Nanobody swaps against dynein light chain

The target is dynein light chain from Eumetazoa: MADEEAGKEGEKKIVHVYPLVKHTDMNEEMRIEAIELSITACEKYSSNYEHAAKIIKENMDKKFGIYWHVVVGEGFGFEVSYETENILYLFFAGNLAIVLWKCS

The starting nanobody, numbered sequentially along its chain like the target: QVQLVEYGGGSVQAGGYLRLSCVASGSISSKSSRGWYRQAPGKERELVASIGVFGTLTYADSVKGRFTISRDNAKNTVYLQMNSLKPEDTAVYYCAARVLGPVIITYWGQGTQVTVSS

Computed backbone of the complex, before any changes:
């Protein structure tokens, strides 16, 4: 039960849909806050990726200083310059990618 | 190894209140986030409220101002105070705990029924 897919019991496929941190260099506190924020924003605004991204960005600016950038979506590649220790790349609900980084 | 048990569900008339609690047993870190979700018949489970490792609160728009989440880490318990209840709040309420590692694992309780009659 601990590893079950997001409440979709009975599925025979073993392919995971757990949120997965693909890459981050954040310290522990920032990482925890950023992951929580990303997940809850996407849960709250599951039908509006742009609004989820806005909420994530606004709260990161508030907590960790300005110039955060956020992308929420599926099926994209990215490459960005960012301030060291200020990036998170996370998958949520299978194919949804969330990327947030700080760069002035 | 983590078990979550919800208490405090029941039937109440519109305008009433209920307080849910969720007691965690087993090895759950204070570095886990906690939340309440609900699922009405025929609907998907939706976030109601969450409280993060460092105290950050999130509420669904439909419950803001009426519901309050809180936690007591000494008792491994999270609460949901539900005021000004409406029939549309009728659902099974589930508590959740998320352990935030490279793979994020969510533990769920079995759920408690809340029924609000008009």
């Amino acid at each position: 039960m601990a590893d079950e897919e997001a409440g979709k019991e009975g599925e025979k496929k073993i392919v995971h849909v757990y949120p997965l941190v693909k890459h981050t260099d954040m310290n522990e506190e920032m990482r925890i806050e950023a992951i929580e924020l990303s997940i809850t924003a996407c849960e709250k605004y599951s039908s509006n990726y742009e609004h989820a991204a806005k909420i994530i960005k606004e709260n990161m600016d508030k907590k960790f200083g300005i110039y955060w950038h956020v992308v929420v979506g599926e099926g994209f590649g990215f490459e960005v310059s960012y301030e060291t220790e200020n990036i998170l790349y996370l998958f949520f609900a299978g194919n949804l990618a969330i990327v947030l980084w700080k760069c002035s | 190894q983590v078990q979550l048990v919800e208490y405090g569900g029941g039937s109440v008339q519109a305008g009433g209140y209920l307080r849910l609690s969720c007691v965690a047993s087993g090895s759950i870190s204070s570095k886990s986030s906690r939340g309440w979700y609900r699922q009405a018949p025929g609907k998907e489970r939706e976030l109601v409220a969450s409280i993060g490792v460092f105290g950050t609160l999130t509420y669904a728009d439909s419950v803001k101002g009426r519901f309050t989440i809180s936690r007591d880490n000494a008792k491994n318990t999270v609460y949901l105070q539900m005021n000004s209840l409406k029939p549309e709040d009728t659902a099974v309420y589930y508590c959740a705990a998320r352990v935030l590692g490279p793979v994020i694992i969510t533990y769920w309780g079995q759920g408690t029924q809340v029924t609000v009659s008009s």

All structures and binding effects here are predicted rather than measured, and they could be mistaken.

1. Could K31R + S33R + Y107L weaken the interaction with the target? Prediction: Yes, it likely weakens it greatly. In CDR1 of the starting design, Lys31 forms a salt bridge with the target's Glu28 and Ser33 rests against its Glu36, while Tyr107 in CDR3 has no lasting contact. Arginines might seem suited to those acidic partners, but the variant finds no reliable placement, so the cause is unclear. The starting design remains the template, the best design so far, on which the next step builds.

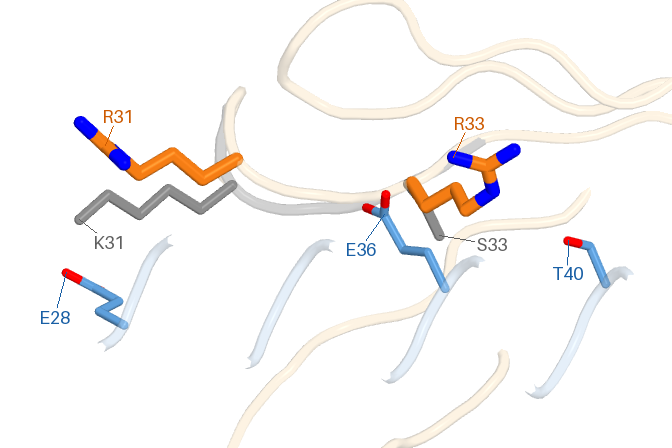
S33R and K31R overlaid on the earlier pose near target Glu28, Glu36 and Thr40, with old side chains in gray, new ones in orange and target residues in blue. Throughout, dashed lines are the polar contacts of just the one model drawn; the description keeps to bonds found in a majority of the models.

2. Is complex formation favoured or disfavoured by G52Q + F54L + I105L? Prediction: Strongly disfavoured. In CDR2, Gln52 presses against the target's Glu36, which Gly52 only grazes, and the binder's Ser33 loses its contact there. Phe54 covers target Glu29, Ile32 and Glu33, whereas Leu54 keeps only Glu33. Position 105 in CDR3 stays out of steady contact. The long glutamine may crowd its surroundings, though it is not tested alone.

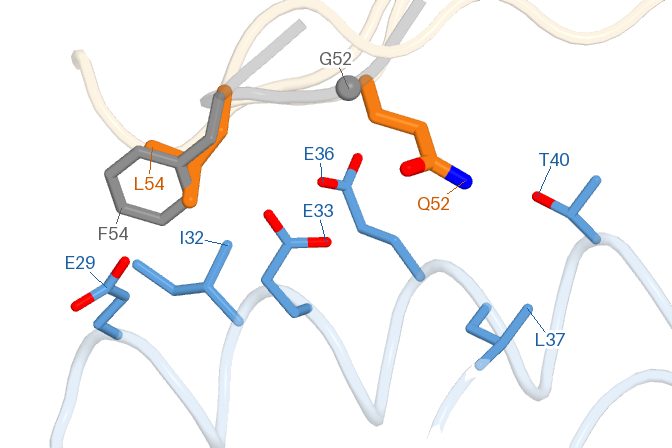
F54L and G52Q beside target Glu29, Ile32, Glu33 and Glu36.

3. Is the G52T + V53T + I104V variant worse at binding the target than the template? Prediction: No, it is better. Thr52 lies against the target's Glu33 and Glu36 and hydrogen-bonds to Glu33. Thr53 keeps valine's contact with target Ile32 and its backbone hydrogen bond to Glu36, and adds another bond to Glu36. Short side chains bearing hydroxyls plausibly suit this acidic helix. In CDR3, Val104 still touches target Pro19 but gives up isoleucine's backbone bond to it and its contacts with Ile35 and Ile39.

The binder also shifts: its Leu47 meets target Lys44, its Phe54 gains a backbone bond to Lys63, its Thr56 meets Leu37, and its Lys31 leaves Glu28. All three swaps enter the template and share the credit.

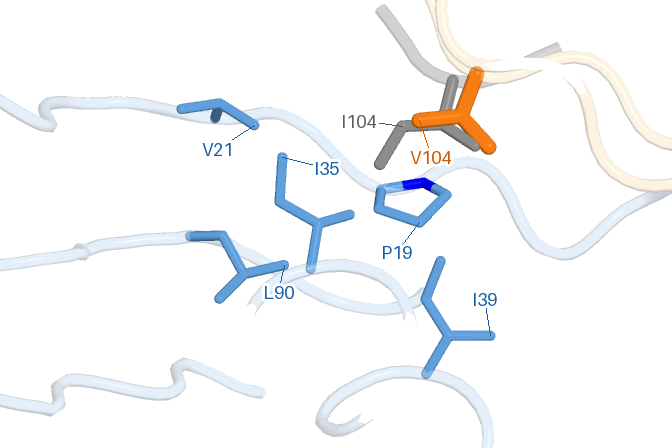
I104V among target Pro19, Val21, Ile35 and Ile39.

4. Could F54W + T56W + R98Y weaken the interaction? Prediction: Yes, most likely by a wide margin. No dependable complex emerges. In the template, Thr56 in CDR2 hydrogen-bonds to the target's Glu33, and Arg98 in CDR3 lies along its Ile39 and forms a salt bridge with its Glu43. Tyrosine cannot supply that charge, and two tryptophans may be too bulky for the CDR2 loop.

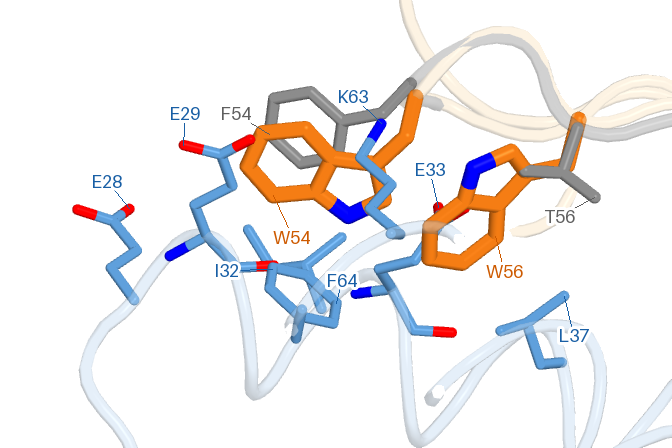
F54W and T56W overlaid on the earlier pose near target Glu29, Ile32, Glu33 and Leu37.

5. Does T53I + Y59D + V104F favour or disfavour complex formation? Prediction: It strongly disfavours it. Ile53 touches the target's Glu29 and Ile32 but loses both of threonine's hydrogen bonds to Glu36. Asp59 in CDR2 keeps tyrosine's backbone bond to target Lys44. Phe104 reaches beyond target Pro19 to Ile32 and Ile35, yet the binder moves, and its Phe54 and Leu100 lose their contacts with Ile32 and Ile35, respectively. The added hydrophobic bulk may displace existing packing.

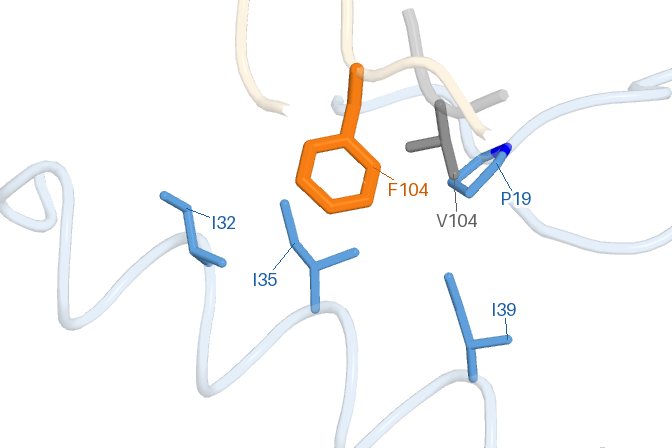
V104F with target Pro19, Ile32, Ile35 and Ile39.

6. Is the T52I + R98Y + V103E variant a worse binder than the template? Prediction: Yes, far worse. It has no trustworthy bound position. Ile52 lacks the hydroxyl that Thr52 offers the target's Glu33, and Tyr98 lacks the charge that pairs with its Glu43. Glu103 puts an acid where a CDR3 valine rests on target Tyr18. Any of these could contribute.

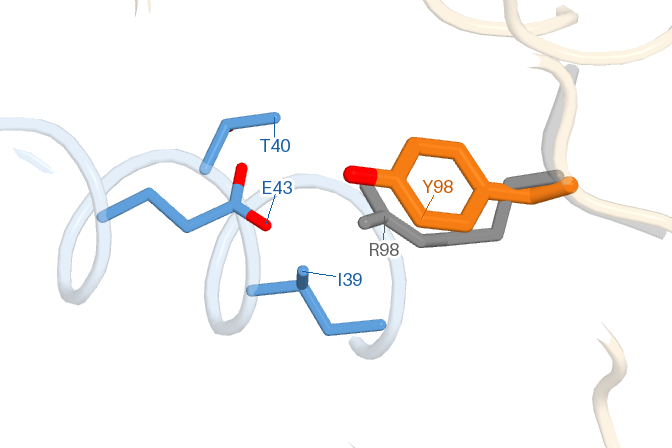
R98Y overlaid on the earlier pose near target Ile39, Thr40 and Glu43.

7. Could L100K + T106V weaken the interaction? Prediction: Yes, it likely weakens it substantially. Leu100 in CDR3 sits against the target's Ile32, Ile35 and Glu36. Lys100 keeps only Ile32 of these, and its new salt bridge with target Glu28 brings it close to the similarly charged Arg31. Val106 merely brushes target Ile14 and Val15, where threonine has no steady partner. The salt bridge probably fails to repay the lost packing and the repulsion.

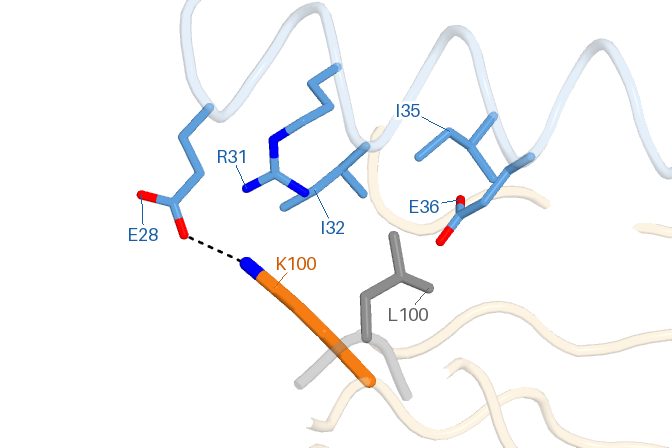
L100K among target Glu28, Arg31, Ile32, Ile35 and Glu36.

8. Is complex formation favoured or disfavoured by S33K + T53L? Prediction: Heavily disfavoured. Lys33 adds to serine's contact a salt bridge with the target's Glu36 and a hydrogen bond to its Thr40. Leu53 still touches target Ile32 but loses both bonds to Glu36. As the binder repositions, its Lys31 and Arg98 gain salt bridges, while framework residues Tyr37 and Leu47 let go of target Glu43 and Lys44. The new charge pairs appear not to make up for these losses.

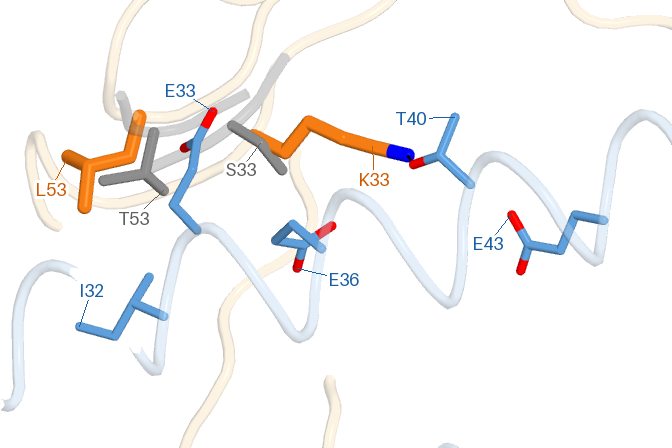
T53L and S33K near target Ile32, Glu36 and Thr40, with the old binder overlaid on the new pose.

9. Does the S33A + L100V variant bind worse than the template? Prediction: No, it binds better. Ala33 rests on the target's Glu36 as serine does, and Val100 touches the same target residues as leucine: Ile32, Ile35 and Glu36. The unchanged contacts do not explain the gain, although slightly smaller side chains may sit more comfortably against the helix. Both swaps join the template.

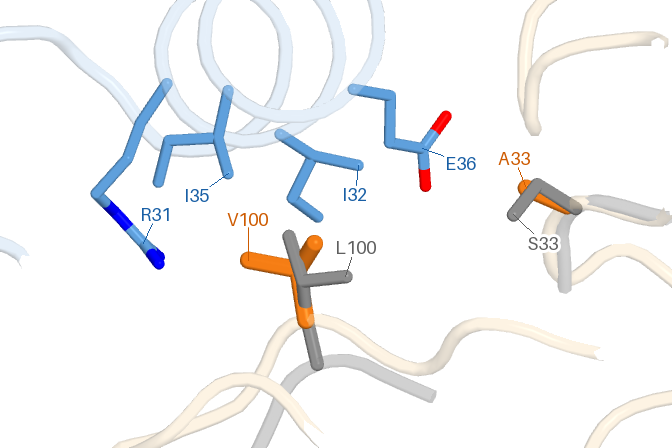
L100V and S33A beside target Arg31, Ile32, Ile35 and Glu36.

10. Could T56F + V104F weaken the interaction? Prediction: Yes, probably a great deal. Phe56 keeps the contact with the target's Leu37 and reaches Asn59, but forfeits threonine's hydrogen bond to Glu33. Phe104 trades target Pro19 for Ile35 and Ile39. Meanwhile the binder's Arg98 comes off Ile39, its Thr52 stops packing against Glu33, and its Phe54 loses the backbone bond to Lys63. The rings seem to gain contacts at their neighbours' expense.

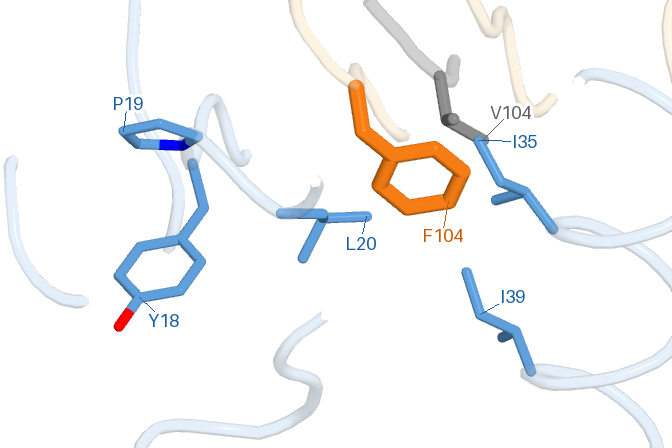
V104F near target Pro19, Ile35 and Ile39.

11. Does T53V + F54E + G55F favour or disfavour complex formation? Prediction: It sharply disfavours it. Val53 stays on the target's Ile32 but drops both bonds to Glu36. Glu54 makes contacts with target Glu33 and Lys63, yet abandons the ring's packing on Glu29 and Ile32 and brings a negative charge near Glu29. Phe55, like glycine, only skims target Lys63. Repulsion and lost hydrogen bonds are plausible causes.

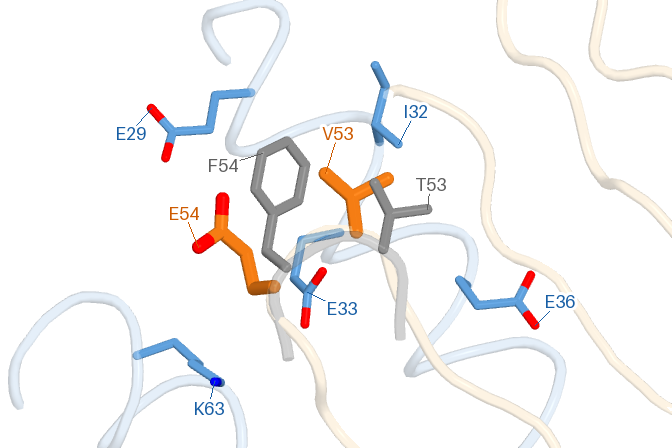
F54E and T53V with target Glu29, Ile32, Glu33, Glu36 and Lys63.

12. Is the A33E + T56Y + R98M variant a worse binder than the template? Prediction: Yes, much worse. Its position on the target is uncertain. Judging from the template, Glu33 on the binder would face the target's Glu36, acid against acid. Tyr56 replaces a compact hydrogen-bonding partner of target Glu33 with a large ring. Met98 could in principle lie along target Ile39, but cannot form the salt bridge with Glu43.

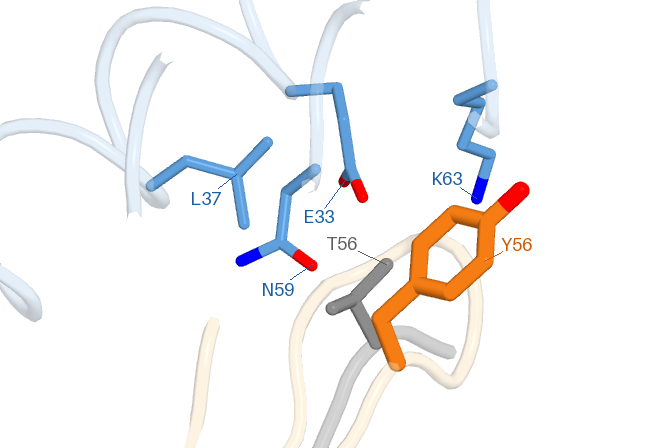
T56Y overlaid on the earlier pose near target Glu33, Leu37, Asn59 and Lys63.

13. Could T52N + R98Y + V100T weaken the interaction? Prediction: Yes, it likely weakens it severely. No convincing arrangement is found. Asn52 reshapes a partner of the target's Glu33 and Glu36, and Thr100 brings a hydroxyl to the nonpolar Ile32 and Ile35 of the target. Tyr98 removes the charge facing target Glu43. Steps 4, 6 and 12 also remove it and end the same way, which suggests that it matters, although other swaps always accompany its loss.

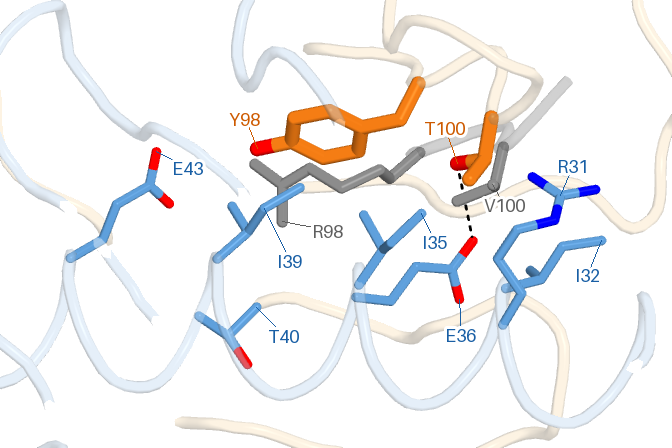
V100T and R98Y near target Ile32, Ile35, Ile39 and Glu43.

14. Is complex formation favoured or disfavoured by A33S + T52G + V100L? Prediction: Disfavoured. Ser33 and Leu100 undo step 9 and keep the same target partners. Gly52 loses threonine's hold on the target's Glu33 and hardly reaches Glu36. The binder's Thr56 also loses its bond to Glu33, its Phe54 the bond to Lys63, and its Leu47 the contact with Lys44. Thr52 may help seat CDR2, but the other two reversals could also account for the decline.

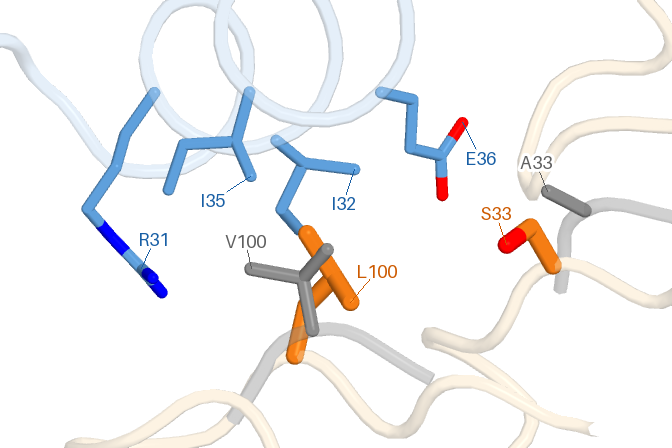
V100L and A33S beside target Arg31, Ile32, Ile35 and Glu36.

15. Does the F54Y + T56V + R98K variant bind worse than the template? Prediction: Yes, it binds worse. Tyr54 keeps phenylalanine's contacts and adds a backbone bond to the target's Glu33. Lys98 preserves both the packing on target Ile39 and the salt bridge with Glu43. Val56 still touches target Leu37 but has no hydroxyl for Glu33, against which the binder's Thr52 also stops packing. These losses may outweigh the gains, though the swaps cannot be separated.

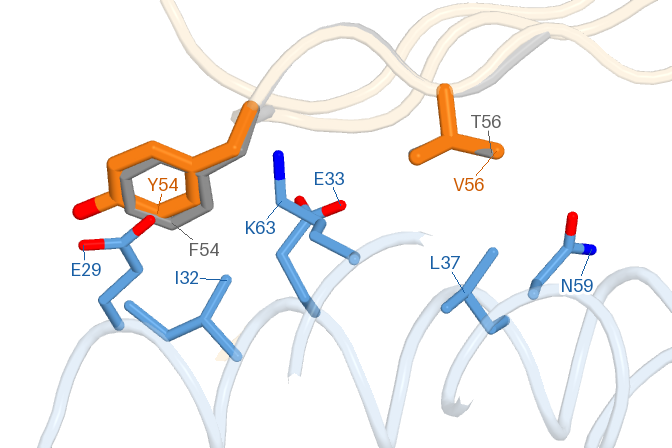
F54Y and T56V near target Glu29, Ile32, Glu33 and Leu37, with the old binder overlaid on the new pose.

16. Could A33Y + F54T + V104M weaken the interaction? Prediction: Yes, it likely weakens it. Tyr33 touches the target's Glu36 as alanine does. Thr54 hydrogen-bonds to target Glu33 and Lys63 but leaves Glu29 and Ile32, and the binder's Thr53 also comes off Ile32. Met104 extends from target Pro19 to Ile39, which the binder's Arg98 no longer covers. The extra hydrogen bonds apparently do not offset the lost packing.

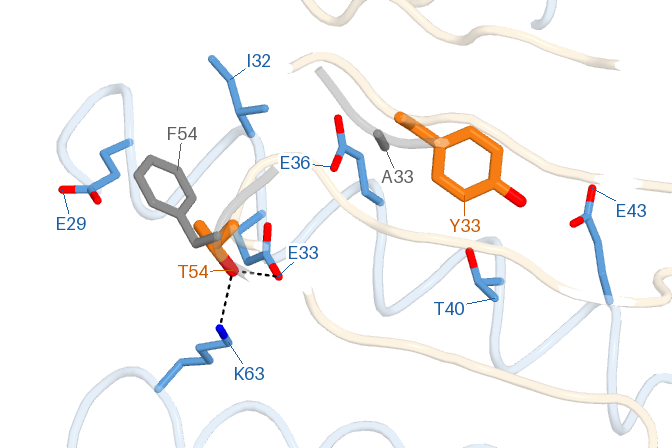
F54T and A33Y with target Glu29, Ile32, Glu33, Glu36 and Lys63.

17. Does A33G + F54L favour or disfavour complex formation? Prediction: Neither; formation is about the same. Gly33 exchanges alanine's packing on the target's Glu36 for a backbone hydrogen bond, and the binder's Val100 loses touch with Glu36. Leu54 gives up target Ile32 but keeps Glu29, Glu33 and the bond to Lys63, while adding Phe64 and a backbone bond to Glu33. Leucine thus seems tolerable here, so the drop in step 2 may stem from the accompanying swaps or the different template. Neither swap is kept.

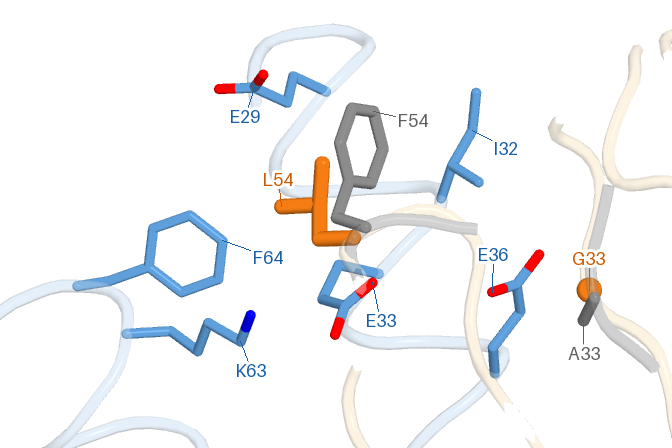
F54L and A33G near target Glu29, Glu33, Glu36, Lys63 and Phe64.

18. Is the T53Y + F54K + T56Q variant a worse binder than the template? Prediction: Yes, it is worse. Tyr53 covers the target's Glu29 and Ile32 but keeps only the backbone bond to Glu36. Lys54 forms a salt bridge with target Glu29 while losing Ile32 and the bond to Lys63. Gln56 spreads over target Leu37, Asn59 and Lys63 without bonding to Glu33. The binder shifts, and its Leu47 leaves target Lys44. Longer side chains seem a poor exchange for the two threonines' hydrogen bonds.

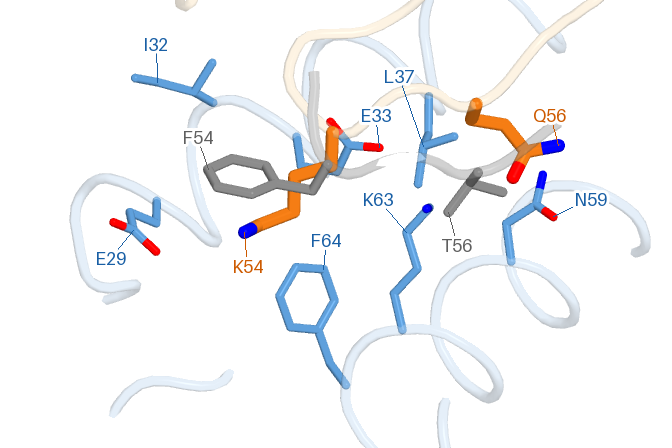
F54K and T56Q near target Glu29, Glu33, Leu37, Asn59 and Lys63.

The best design overall comes from step 9 and carries S33A + G52T + V53T + L100V + I104V. It is predicted to bind far better than the starting nanobody, with a confidently modelled interface.

Its sequence is: QVQLVEYGGGSVQAGGYLRLSCVASGSISSKSARGWYRQAPGKERELVASITTFGTLTYADSVKGRFTISRDNAKNTVYLQMNSLKPEDTAVYYCAARVVGPVVITYWGQGTQVTVSS

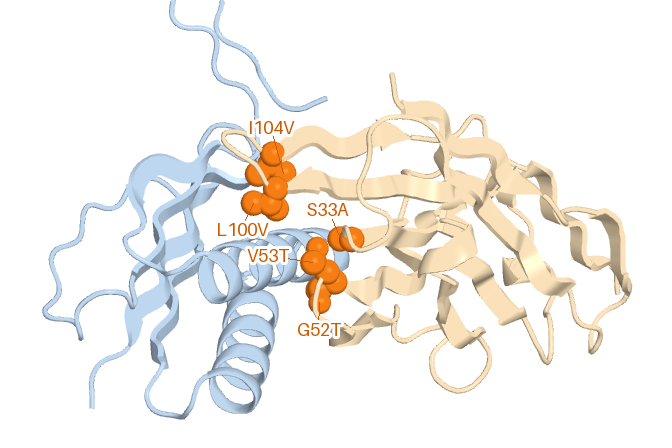
The whole final complex, with the target in pale blue, the binder in pale orange and the side chains that differ from the start as orange spheres.

What does this target want from a binder? The predictions favour compact side chains along the target helix from Glu29 to Lys44, although most swaps are tested in groups, so individual preferences are inferred. In CDR2, they favour threonines at 52, 53 and 56, which hydrogen-bond to target Glu33 and Glu36 while also packing against the helix. Binder position 54 suits a hydrophobic residue, phenylalanine or, alongside Gly33, leucine, and position 33 suits a small one such as alanine.

In CDR3, the predictions favour valine at 100, against target Ile32 and Ile35, and at 104, against Pro19. Position 98 appears to need a positive charge for target Glu43, with arginine in the best design. The binder's Tyr37, Leu47, Thr58, Tyr59 and Asp61 complete the interface around target Thr40, Glu43 and Lys44.

The predictions argue against removing the charge at binder position 98, giving up the CDR2 hydroxyls, placing bulky residues at 33, 56 or 104, and putting acids at 33 or 54. Despite the acidic surface, variants with lysine at 33, 54 or 100 are all predicted to bind worse, even though each gains a salt bridge.